Researcher: The target is a Bet v I/Major latex protein domain-containing protein from Malvaceae.

Target sequence: MSILTGKLEGELEVSASAEKFYEVVCNKPTLLSTVVCPDLIPACDLLDGQWGILGSITQWTYVLGGEAKVAKMILESADSTNNSVTYRVLEGDLMLQFSLFSAKFTITPKEVGSLVSLTLDYIKLGLGVDPPQAMLELAIQVFKLLDAYLINQA

Starting minibinder: QRIEYEVPSLFPGVRFRVIEEDEADEDLVEAHRRKWRRFLEDQYRKHAAAGDAEGAANIAAILAAV

Predicted structure:
Amino acid sequence: MSILTGKLEGELEVSASAEKFYEVVCNKPTLLSTVVCPDLIPACDLLDGQWGILGSITQWTYVLGGEAKVAKMILESADSTNNSVTYRVLEGDLMLQFSLFSAKFTITPKEVGSLVSLTLDYIKLGLGVDPPQAMLELAIQVFKLLDAYLINQA
Amino acid sequence: QRIEYEVPSLFPGVRFRVIEEDEADEDLVEAHRRKWRRFLEDQYRKHAAAGDAEGAANIAAILAAV
């Protein structure tokens, strides 16, 4: 039996409030490409629907290993009460390796700051495909830079 | 068969956990397709019910590619 179905999880402690993280990643993700980290996320474009609205479709340009890549994603879930968002990849470079790829993040308030929980759910196209660690590393780096931006803005 | 392990992140203090399960992967692919199709059909109906013809049409186009 082959093992193609998997999940990759990570957590990051941050200083900014959970609501501020959610607002950017769900409702104003263009701040990532225009202000926070254009070198890592050169573009984020709305293709259909409205920013932050379920079923909206966005196209993300991101950089791995110095190479620009593209993912078209649909906002599969958005829960402003629990600060949780799920994006599902519809098209792009990830679909050369995976038949399913989704990213979920949840930001939980702590006594001081917040905890970012990140989950990548995937189904590999073949046994030679590794878990998507590079994508989770990119996400961690984006959240660290966003935290620095949010702290300096407050 | 289920495997679970940790890998170090490039960032100090950050650890990643990998969880992979030995399930019937063909069944999982088909289950993924069915769930995805159901979701798209639901999104289509929601746009149609709200009078959002453009939104409904976009969902229908996504559904056609499943």
């Amino acid at each position: 039996m082959s093992i193609l179905t998997g999940k990759l999880e990570g957590e990051l402690e941050v200083s900014a409030s959970a609501e501020k993280f959610y607002e950017v990643v769900c409702n104003k993700p263009t701040l990532l490409s225009t202000v926070v980290c254009p070198d890592l996320i050169p573009a984020c474009d709305l293709l259909d629907g409205q920013w932050g609205i379920l079923g909206s479709i966005t196209q993300w340009t991101y950089v791995l290993g110095g190479e620009a890549k593209v993912a078209k994603m649909i906002l599969e879930s958005a829960d402003s009460t629990n600060n949780s968002v799920t994006y599902r990849v519809l098209e792009g470079d990830l679909m050369l390796q995976f038949s399913l790829f989704s990213a979920k993040f949840t930001i939980t308030p702590k006594e001081v700051g917040s905890l970012v929980s990140l989950t990548l759910d995937y189904i590999k196209l073949g046994l030679g495909v590794d878990p998507p660690q590079a994508m989770l590393e990119l996400a961690i780096q984006v959240f660290k830079l966003l935290d620095a931006y949010l702290i300096n803005q407050a | 068969q289920r495997i679970e392990y940790e890998v170090p992140s490039l960032f100090p203090g950050v650890r990643f956990r990998v969880i992979e399960e030995d399930e019937a992967d063909e069944d999982l692919v088909e289950a993924h397709r069915r769930k995805w199709r159901r979701f798209l059909e639901d999104q289509y109906r929601k746009h149609a019910a709200a009078g959002d013809a453009e939104g409904a049409a976009n969902i229908a186009a996504i559904l056609a590619a499943v």

Modeller: Every structure and effect discussed here comes from a computational prediction, and none is measured.

Researcher: What does D25Y do to the binder?

Modeller: It is expected to reduce affinity. D25, in a binder loop, hydrogen-bonds to target T5 and the backbone of L4. Tyrosine still rests against L4 but makes neither bond, which suggests that a short polar group fits this strand better than a ring. The starting design remains the baseline.

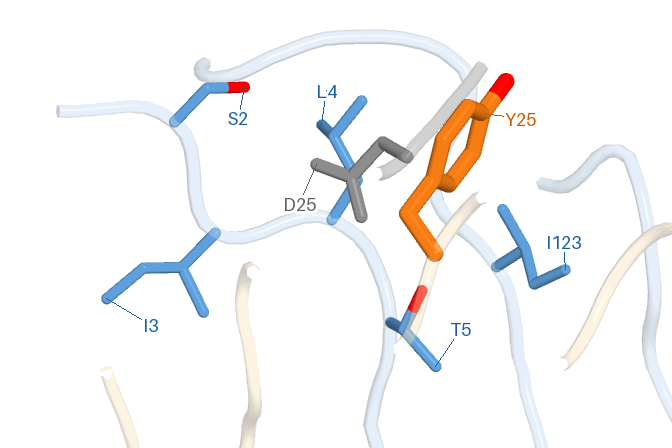
D25Y near target L4 and T5, with the old side chain gray, the new one orange and target residues blue. The close-ups each come from a single predicted structure, whose polar contacts are dashed; the text follows the consensus of the predictions, so the two can differ.

Researcher: What about F11N+F16I+N58Y?

Modeller: That candidate is expected to be a much weaker binder, and it has no reliable pose. In the baseline, binder F11 lies against target I140, Q141 and K144, while F16 covers G10, Q133, L136, E137 and I140. N58 only grazes target D48. Losing nonpolar cover on the target helix could matter, but the three mutations cannot be judged separately.

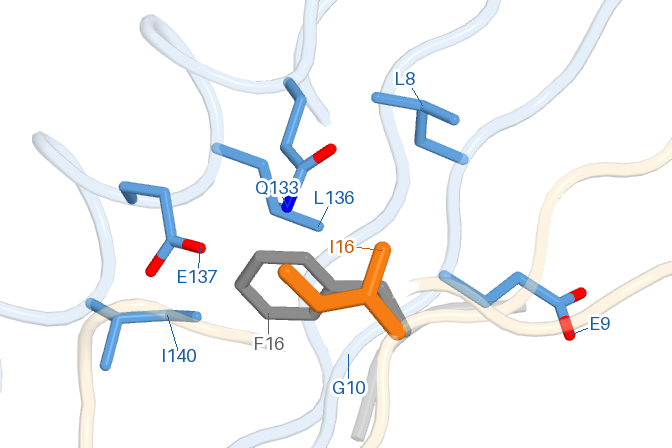
F16I, with target G10, Q133, L136, E137 and I140.

Researcher: And K46R, in the binder's first helix?

Modeller: Affinity is expected to stay about the same. The lysine has no lasting contact with the target, whereas arginine forms a salt bridge with target D48. Exposed charge pairs often gain little over contact with water, which may apply here. The baseline is unchanged.

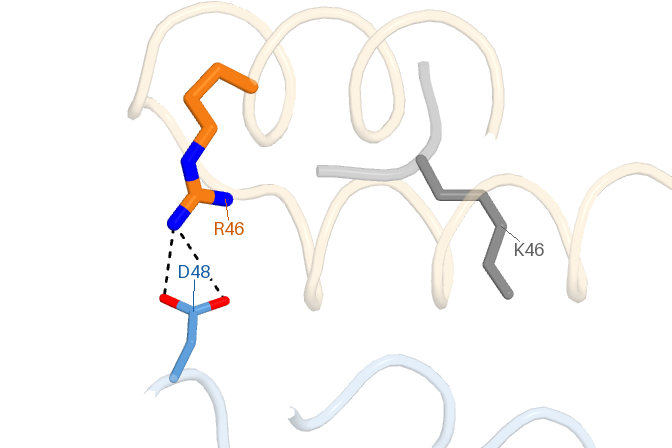
K46R and target D48, with the old binder overlaid on the new pose.

Researcher: How does A24S+Q43I+K46R compare?

Modeller: It is expected to be a stronger binder, and it becomes the baseline. Binder Q43 lies against target L54, and isoleucine extends that contact to G55. S24 now brushes target S2, and R46 brushes L54. Elsewhere, binder F11, F39 and I62 pick up target E137, I74 and L90, respectively. A nonpolar side chain beside a leucine is a plausible benefit, and K46R alone makes little difference, but no single mutation can take the credit.

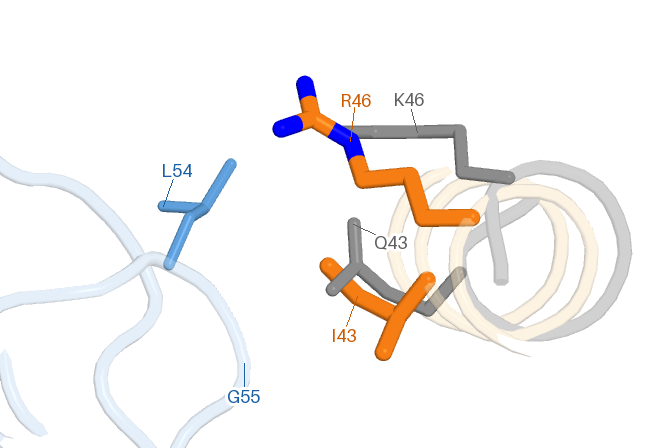
Q43I and K46R beside target L54 and G55.

Researcher: What happens with R17E, on the binder's second strand?

Modeller: Expected affinity is essentially unchanged, so the baseline stays. The salt bridge to target E9 gives way to neighboring negative charges, yet the backbone hydrogen bond with E9 survives. Strand pairing seems to matter more here than side-chain charge.

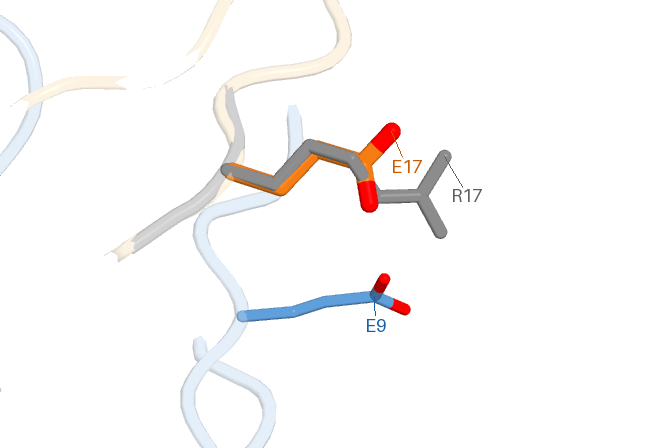
R17E opposite target E9.

Researcher: And F16L, next door?

Modeller: This mutation is expected to enhance affinity, and it joins the baseline. Leucine keeps target Q133 and L136 but gives up G10, E137 and I140. Binder F11 also loses target E137, and V14 eases away from I140. Contact shrinks, so it does not explain the gain. Perhaps a smaller hydrophobic group settles more easily between the target's strand and helix.

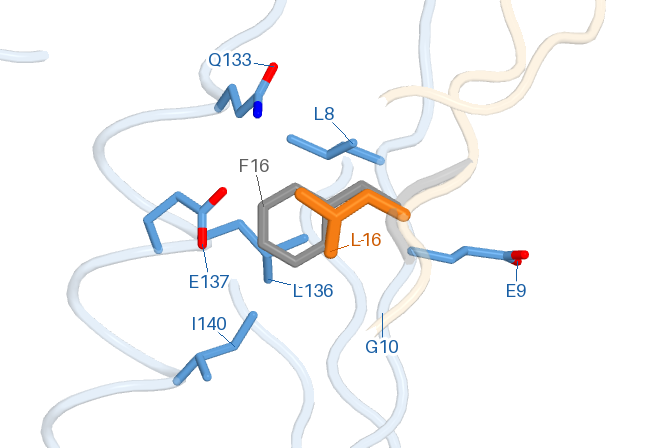
F16L among target G10, Q133, L136, E137 and I140.

Researcher: What is the effect of E20Y?

Modeller: A large reduction in affinity is expected. Binder E20 sits against target I3, G6 and Y122, hydrogen-bonds to Y122 and forms a salt bridge with K124. Tyrosine offers only a hydrogen bond to K124. Some contacts appear elsewhere, but binder E21 loses its backbone pairing with target T5. The bulky, uncharged ring probably both removes a polar anchor and disturbs the strand. E20 stays.

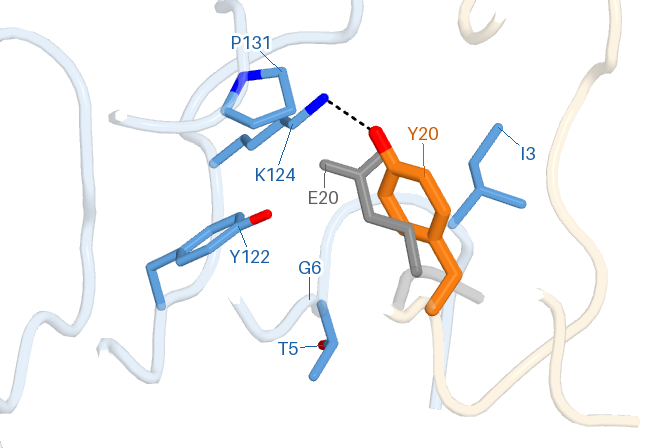
E20Y, with target I3, G6, Y122 and K124.

Researcher: How about V29L, in the first helix?

Modeller: It is expected to bind about as well as the baseline, which keeps valine. V29 rests on target I123, while leucine only skims it, and binder H47 gains a hydrogen bond to target D48. Either aliphatic side chain seems acceptable.

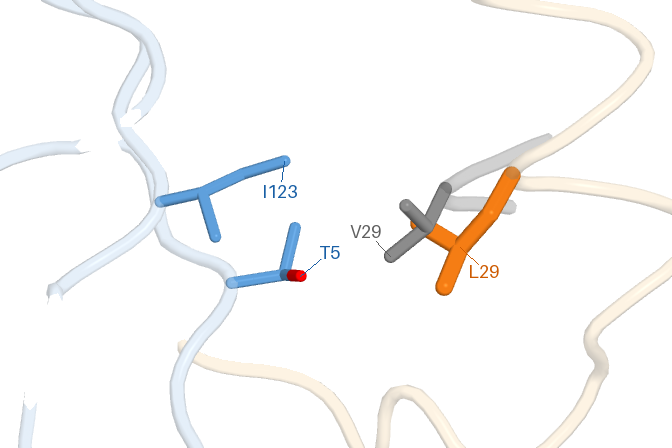
V29L near target T5 and I123.

Researcher: What does E21D do?

Modeller: It is expected to make a stronger binder, and it is carried forward. Both residues pair through the backbone with target T5. The differences are mainly in the following binder loop: D22 gains a backbone hydrogen bond to target S2, and S24 now touches and hydrogen-bonds to T5. Farther away, binder F39 loses target L54. The shorter side chain may favor a turn that seats the loop against the target's N-terminal segment.

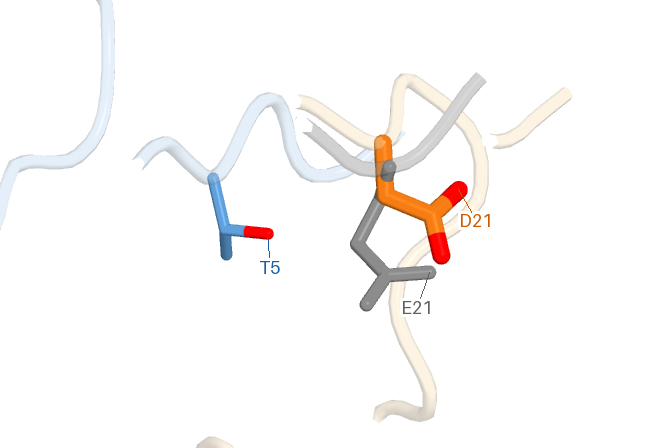
E21D beside target T5.

Researcher: And F39Y, in the first helix?

Modeller: The candidate is expected to be a far weaker binder. F39 lies on target I74 and E76. Tyrosine keeps E76 and hydrogen-bonds to the backbone of target E76 and S77, but leaves I74. The binder's D22 and S24 also lose hydrogen bonds to the target. Accommodating the hydroxyl may pull the ring off its hydrophobic seat, so the baseline keeps phenylalanine.

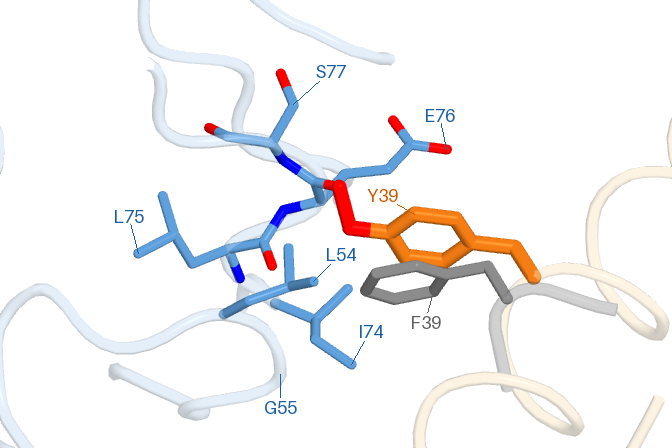
F39Y, with target I74, E76 and S77.

Researcher: What about W36L, a turn earlier?

Modeller: Affinity is expected to fall sharply. Binder W36 spans I74, E76, R88 and L90 on the target's sheet, whereas leucine reaches only R88 and L90. Binder F39 picks up target L54 and G55, but the D22 and S24 loop again loses hydrogen bonds. This broad patch appears to need the large indole ring.

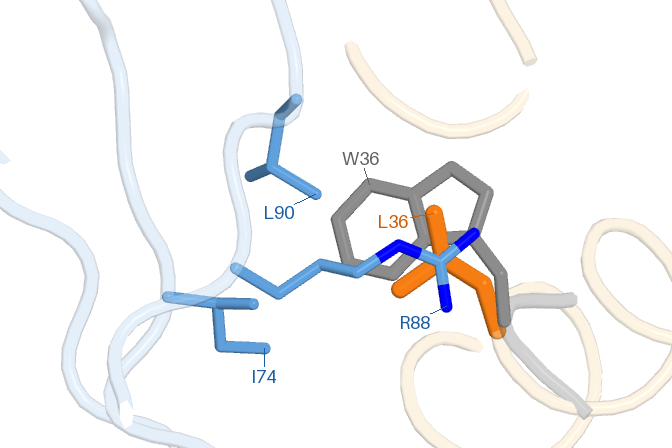
W36L near target I74, R88 and L90, with the old binder overlaid on the new pose.

Researcher: How does L10F+V14A+H47A fare?

Modeller: It is expected to reduce affinity greatly. Binder F10 keeps leucine's packing and backbone bond with target E137. A14 settles against target I140, which valine only grazes, and binder R15 gains backbone pairing with target E11. However, A47 cannot make histidine's hydrogen bond to target D48, and the D22 and S24 loop loosens. Those losses may contribute, though no mutation is isolated.

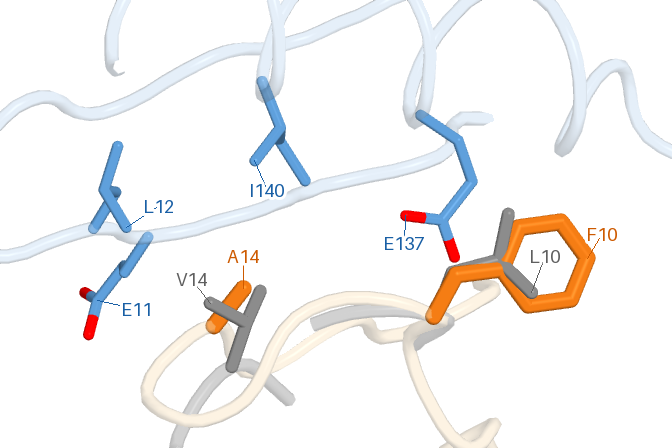
V14A and L10F, with target E11, L12, E137 and I140.

Researcher: And H32G+W36F+I62L?

Modeller: A much weaker binder is expected. Binder position 32 has only glancing contact with target R88 and L100 either way. F36 holds target I74, R88 and L90 but loses E76, and position 62 switches from target L90 to I57. The D22 and S24 loop loses bonds too. Glycine tends to destabilize helices and the ring at 36 is smaller, but the cause could lie with any of these changes.

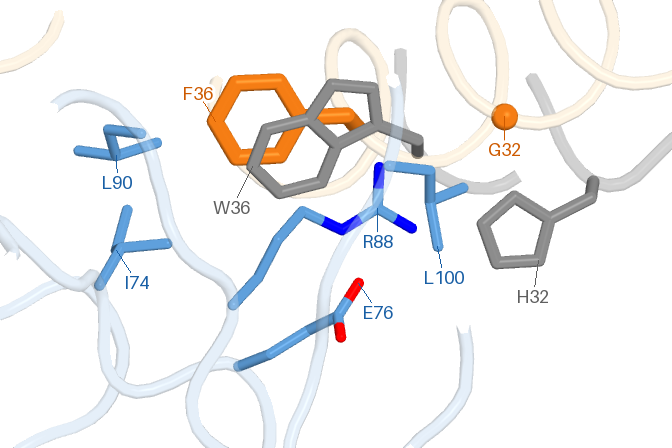
W36F and H32G, with target I74, E76, R88, L90 and L100.

Researcher: What does F39L do?

Modeller: It is expected to reduce affinity substantially. No dependable pose emerges, so I cannot say what replaces phenylalanine's contacts with target I74 and E76. Taken with F39Y, this suggests that the site prefers a flat aromatic ring without a polar tip.

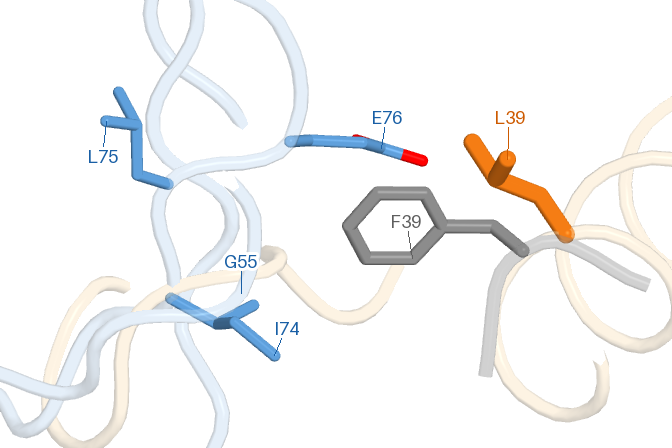
F39L overlaid on the earlier design's pose, near target I74 and E76.

Researcher: What about I62M, in the binder's second helix?

Modeller: That is expected to be a weaker binder, so isoleucine stays. Both side chains touch target L90, leaving no clear local explanation. Farther off, binder D22 and S24 lose hydrogen bonds to target S2 and I3, although new packing appears nearby. Flexible methionine may hold the helix less precisely.

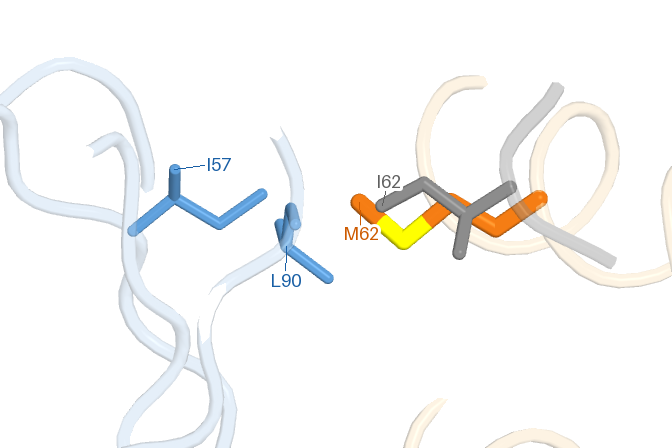
I62M near target I57 and L90.

Researcher: How does F11H+H32E+W36Y compare?

Modeller: Its affinity is expected to be far lower. Binder H11 keeps target I140, Q141 and K144 and adds a bond to the backbone of E137. E32 forms a salt bridge with target R88 and lies against L100 and I123. But Y36 loses target I74 and E76, and the D22 and S24 loop sheds bonds. The pattern resembles W36L, although the other mutations may share responsibility.

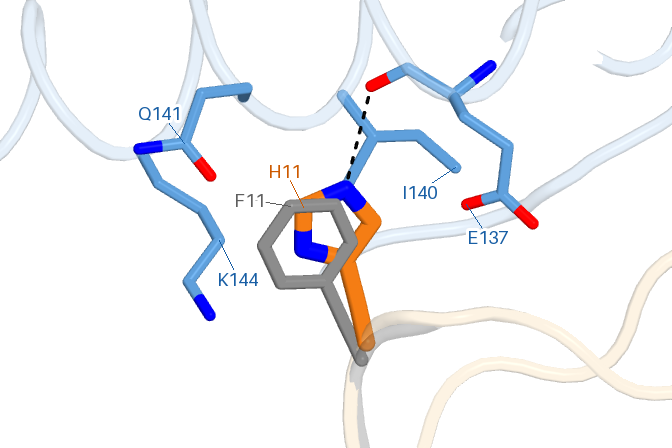
F11H beside target E137, I140, Q141 and K144.

Researcher: And R15N+L16Y+I19Q, along the second strand?

Modeller: The combination is expected to bind much more weakly. Binder N15 loses arginine's light contact with target E9 to E11. Q19 keeps backbone pairing with target K7 but loses isoleucine's packing there. Y16 adds target L8, E137 and I140 to leucine's contacts, while binder S9 and L10 lose their hydrogen bonds to E137. Crowding by the ring would fit the F16L result, but it is not tested alone.

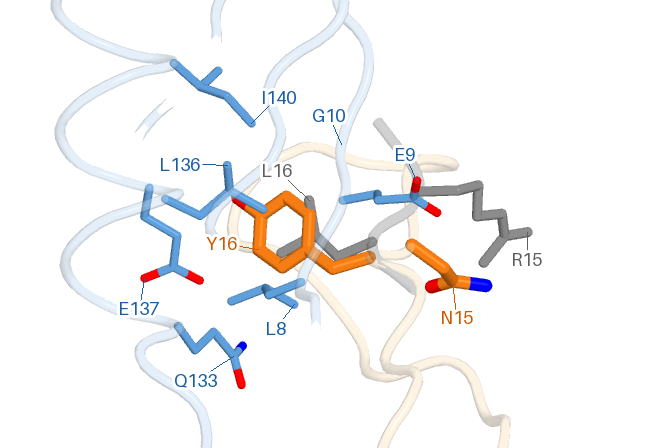
L16Y and R15N, with target L8, E9, G10, Q133, L136, E137 and I140.

Researcher: What happens with V14N, in the loop before that strand?

Modeller: It is expected to cause a large drop in affinity. Valine lightly touches target E11, L12 and I140, and asparagine no longer reaches I140. Binder D22 and S24 lose contacts as well. The local change is too modest to explain the drop fully, though a polar amide may suit these nonpolar neighbors poorly or reshape the loop.

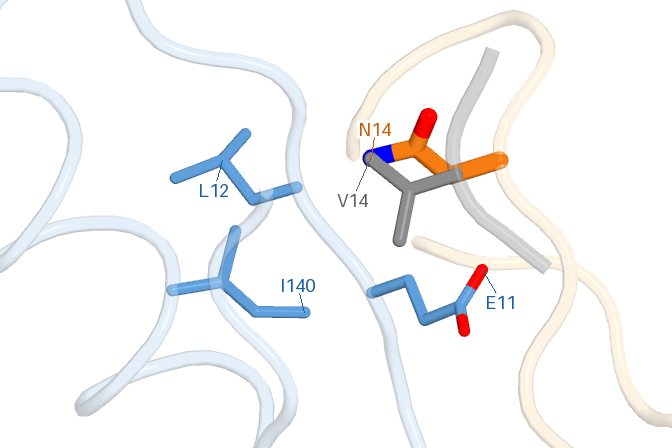
V14N near target E11, L12 and I140.

Researcher: What about E23P+F39L+R46L?

Modeller: This is expected to be a far weaker binder, with no trustworthy pose. In the baseline, binder E23 brushes target S2 and I3, R46 brushes L54, and F39 rests on I74 and E76. F39L alone gives a similar result, so it could suffice, and little can be inferred about the other mutations.

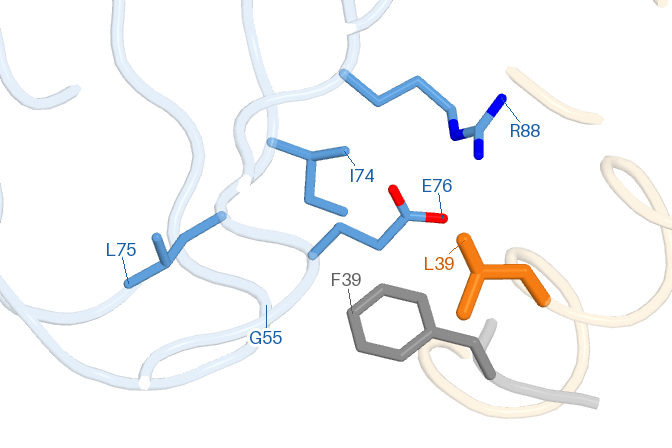
F39L, with target G55, I74, E76 and R88.

Researcher: Which design comes out best overall?

Modeller: The one carrying F16L+E21D+A24S+Q43I+K46R. It is expected to be a much stronger binder than the starting design, and its interface is predicted with confidence.

Final sequence: QRIEYEVPSLFPGVRLRVIEDDESDEDLVEAHRRKWRRFLEDIYRRHAAAGDAEGAANIAAILAAV

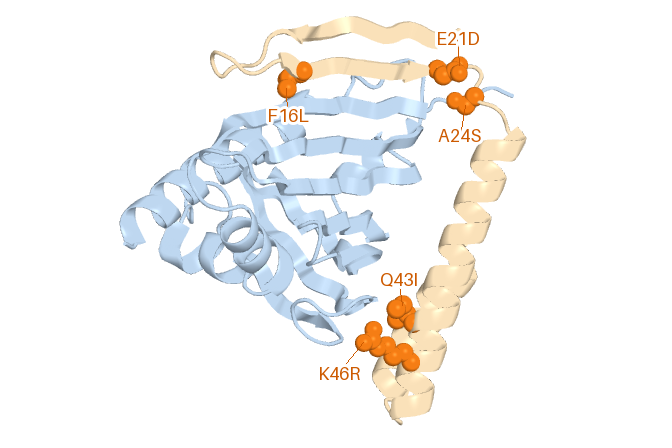
The final complex, with the target pale blue, the binder pale orange and side chains that differ from the start as orange spheres.

Researcher: What does this target want from a binder?

Modeller: The predictions favor a binder strand paired with target T5, K7 and E9. The charge at binder position 17 matters little, but E20 should stay to engage target Y122 and K124. Aspartate at 21 is favored, with the following loop hydrogen-bonded to target S2, I3 and T5. Many candidates expected to bind more weakly loosen that loop.

Against the target's sheet, the predictions favor binder W36 and F39, supported by I62 on target L90 and I43 beside L54, although I43 is only tested in combination. Against the target's helix, they favor leucine at binder position 16 and valine at 14, with F11 covering target I140 to K144.

They argue against rings at binder positions 20 and 25, leucine at 36 or 39, tyrosine at 39, asparagine at 14 and methionine at 62. An added hydrogen bond or salt bridge does not by itself raise predicted affinity, especially when established packing is lost.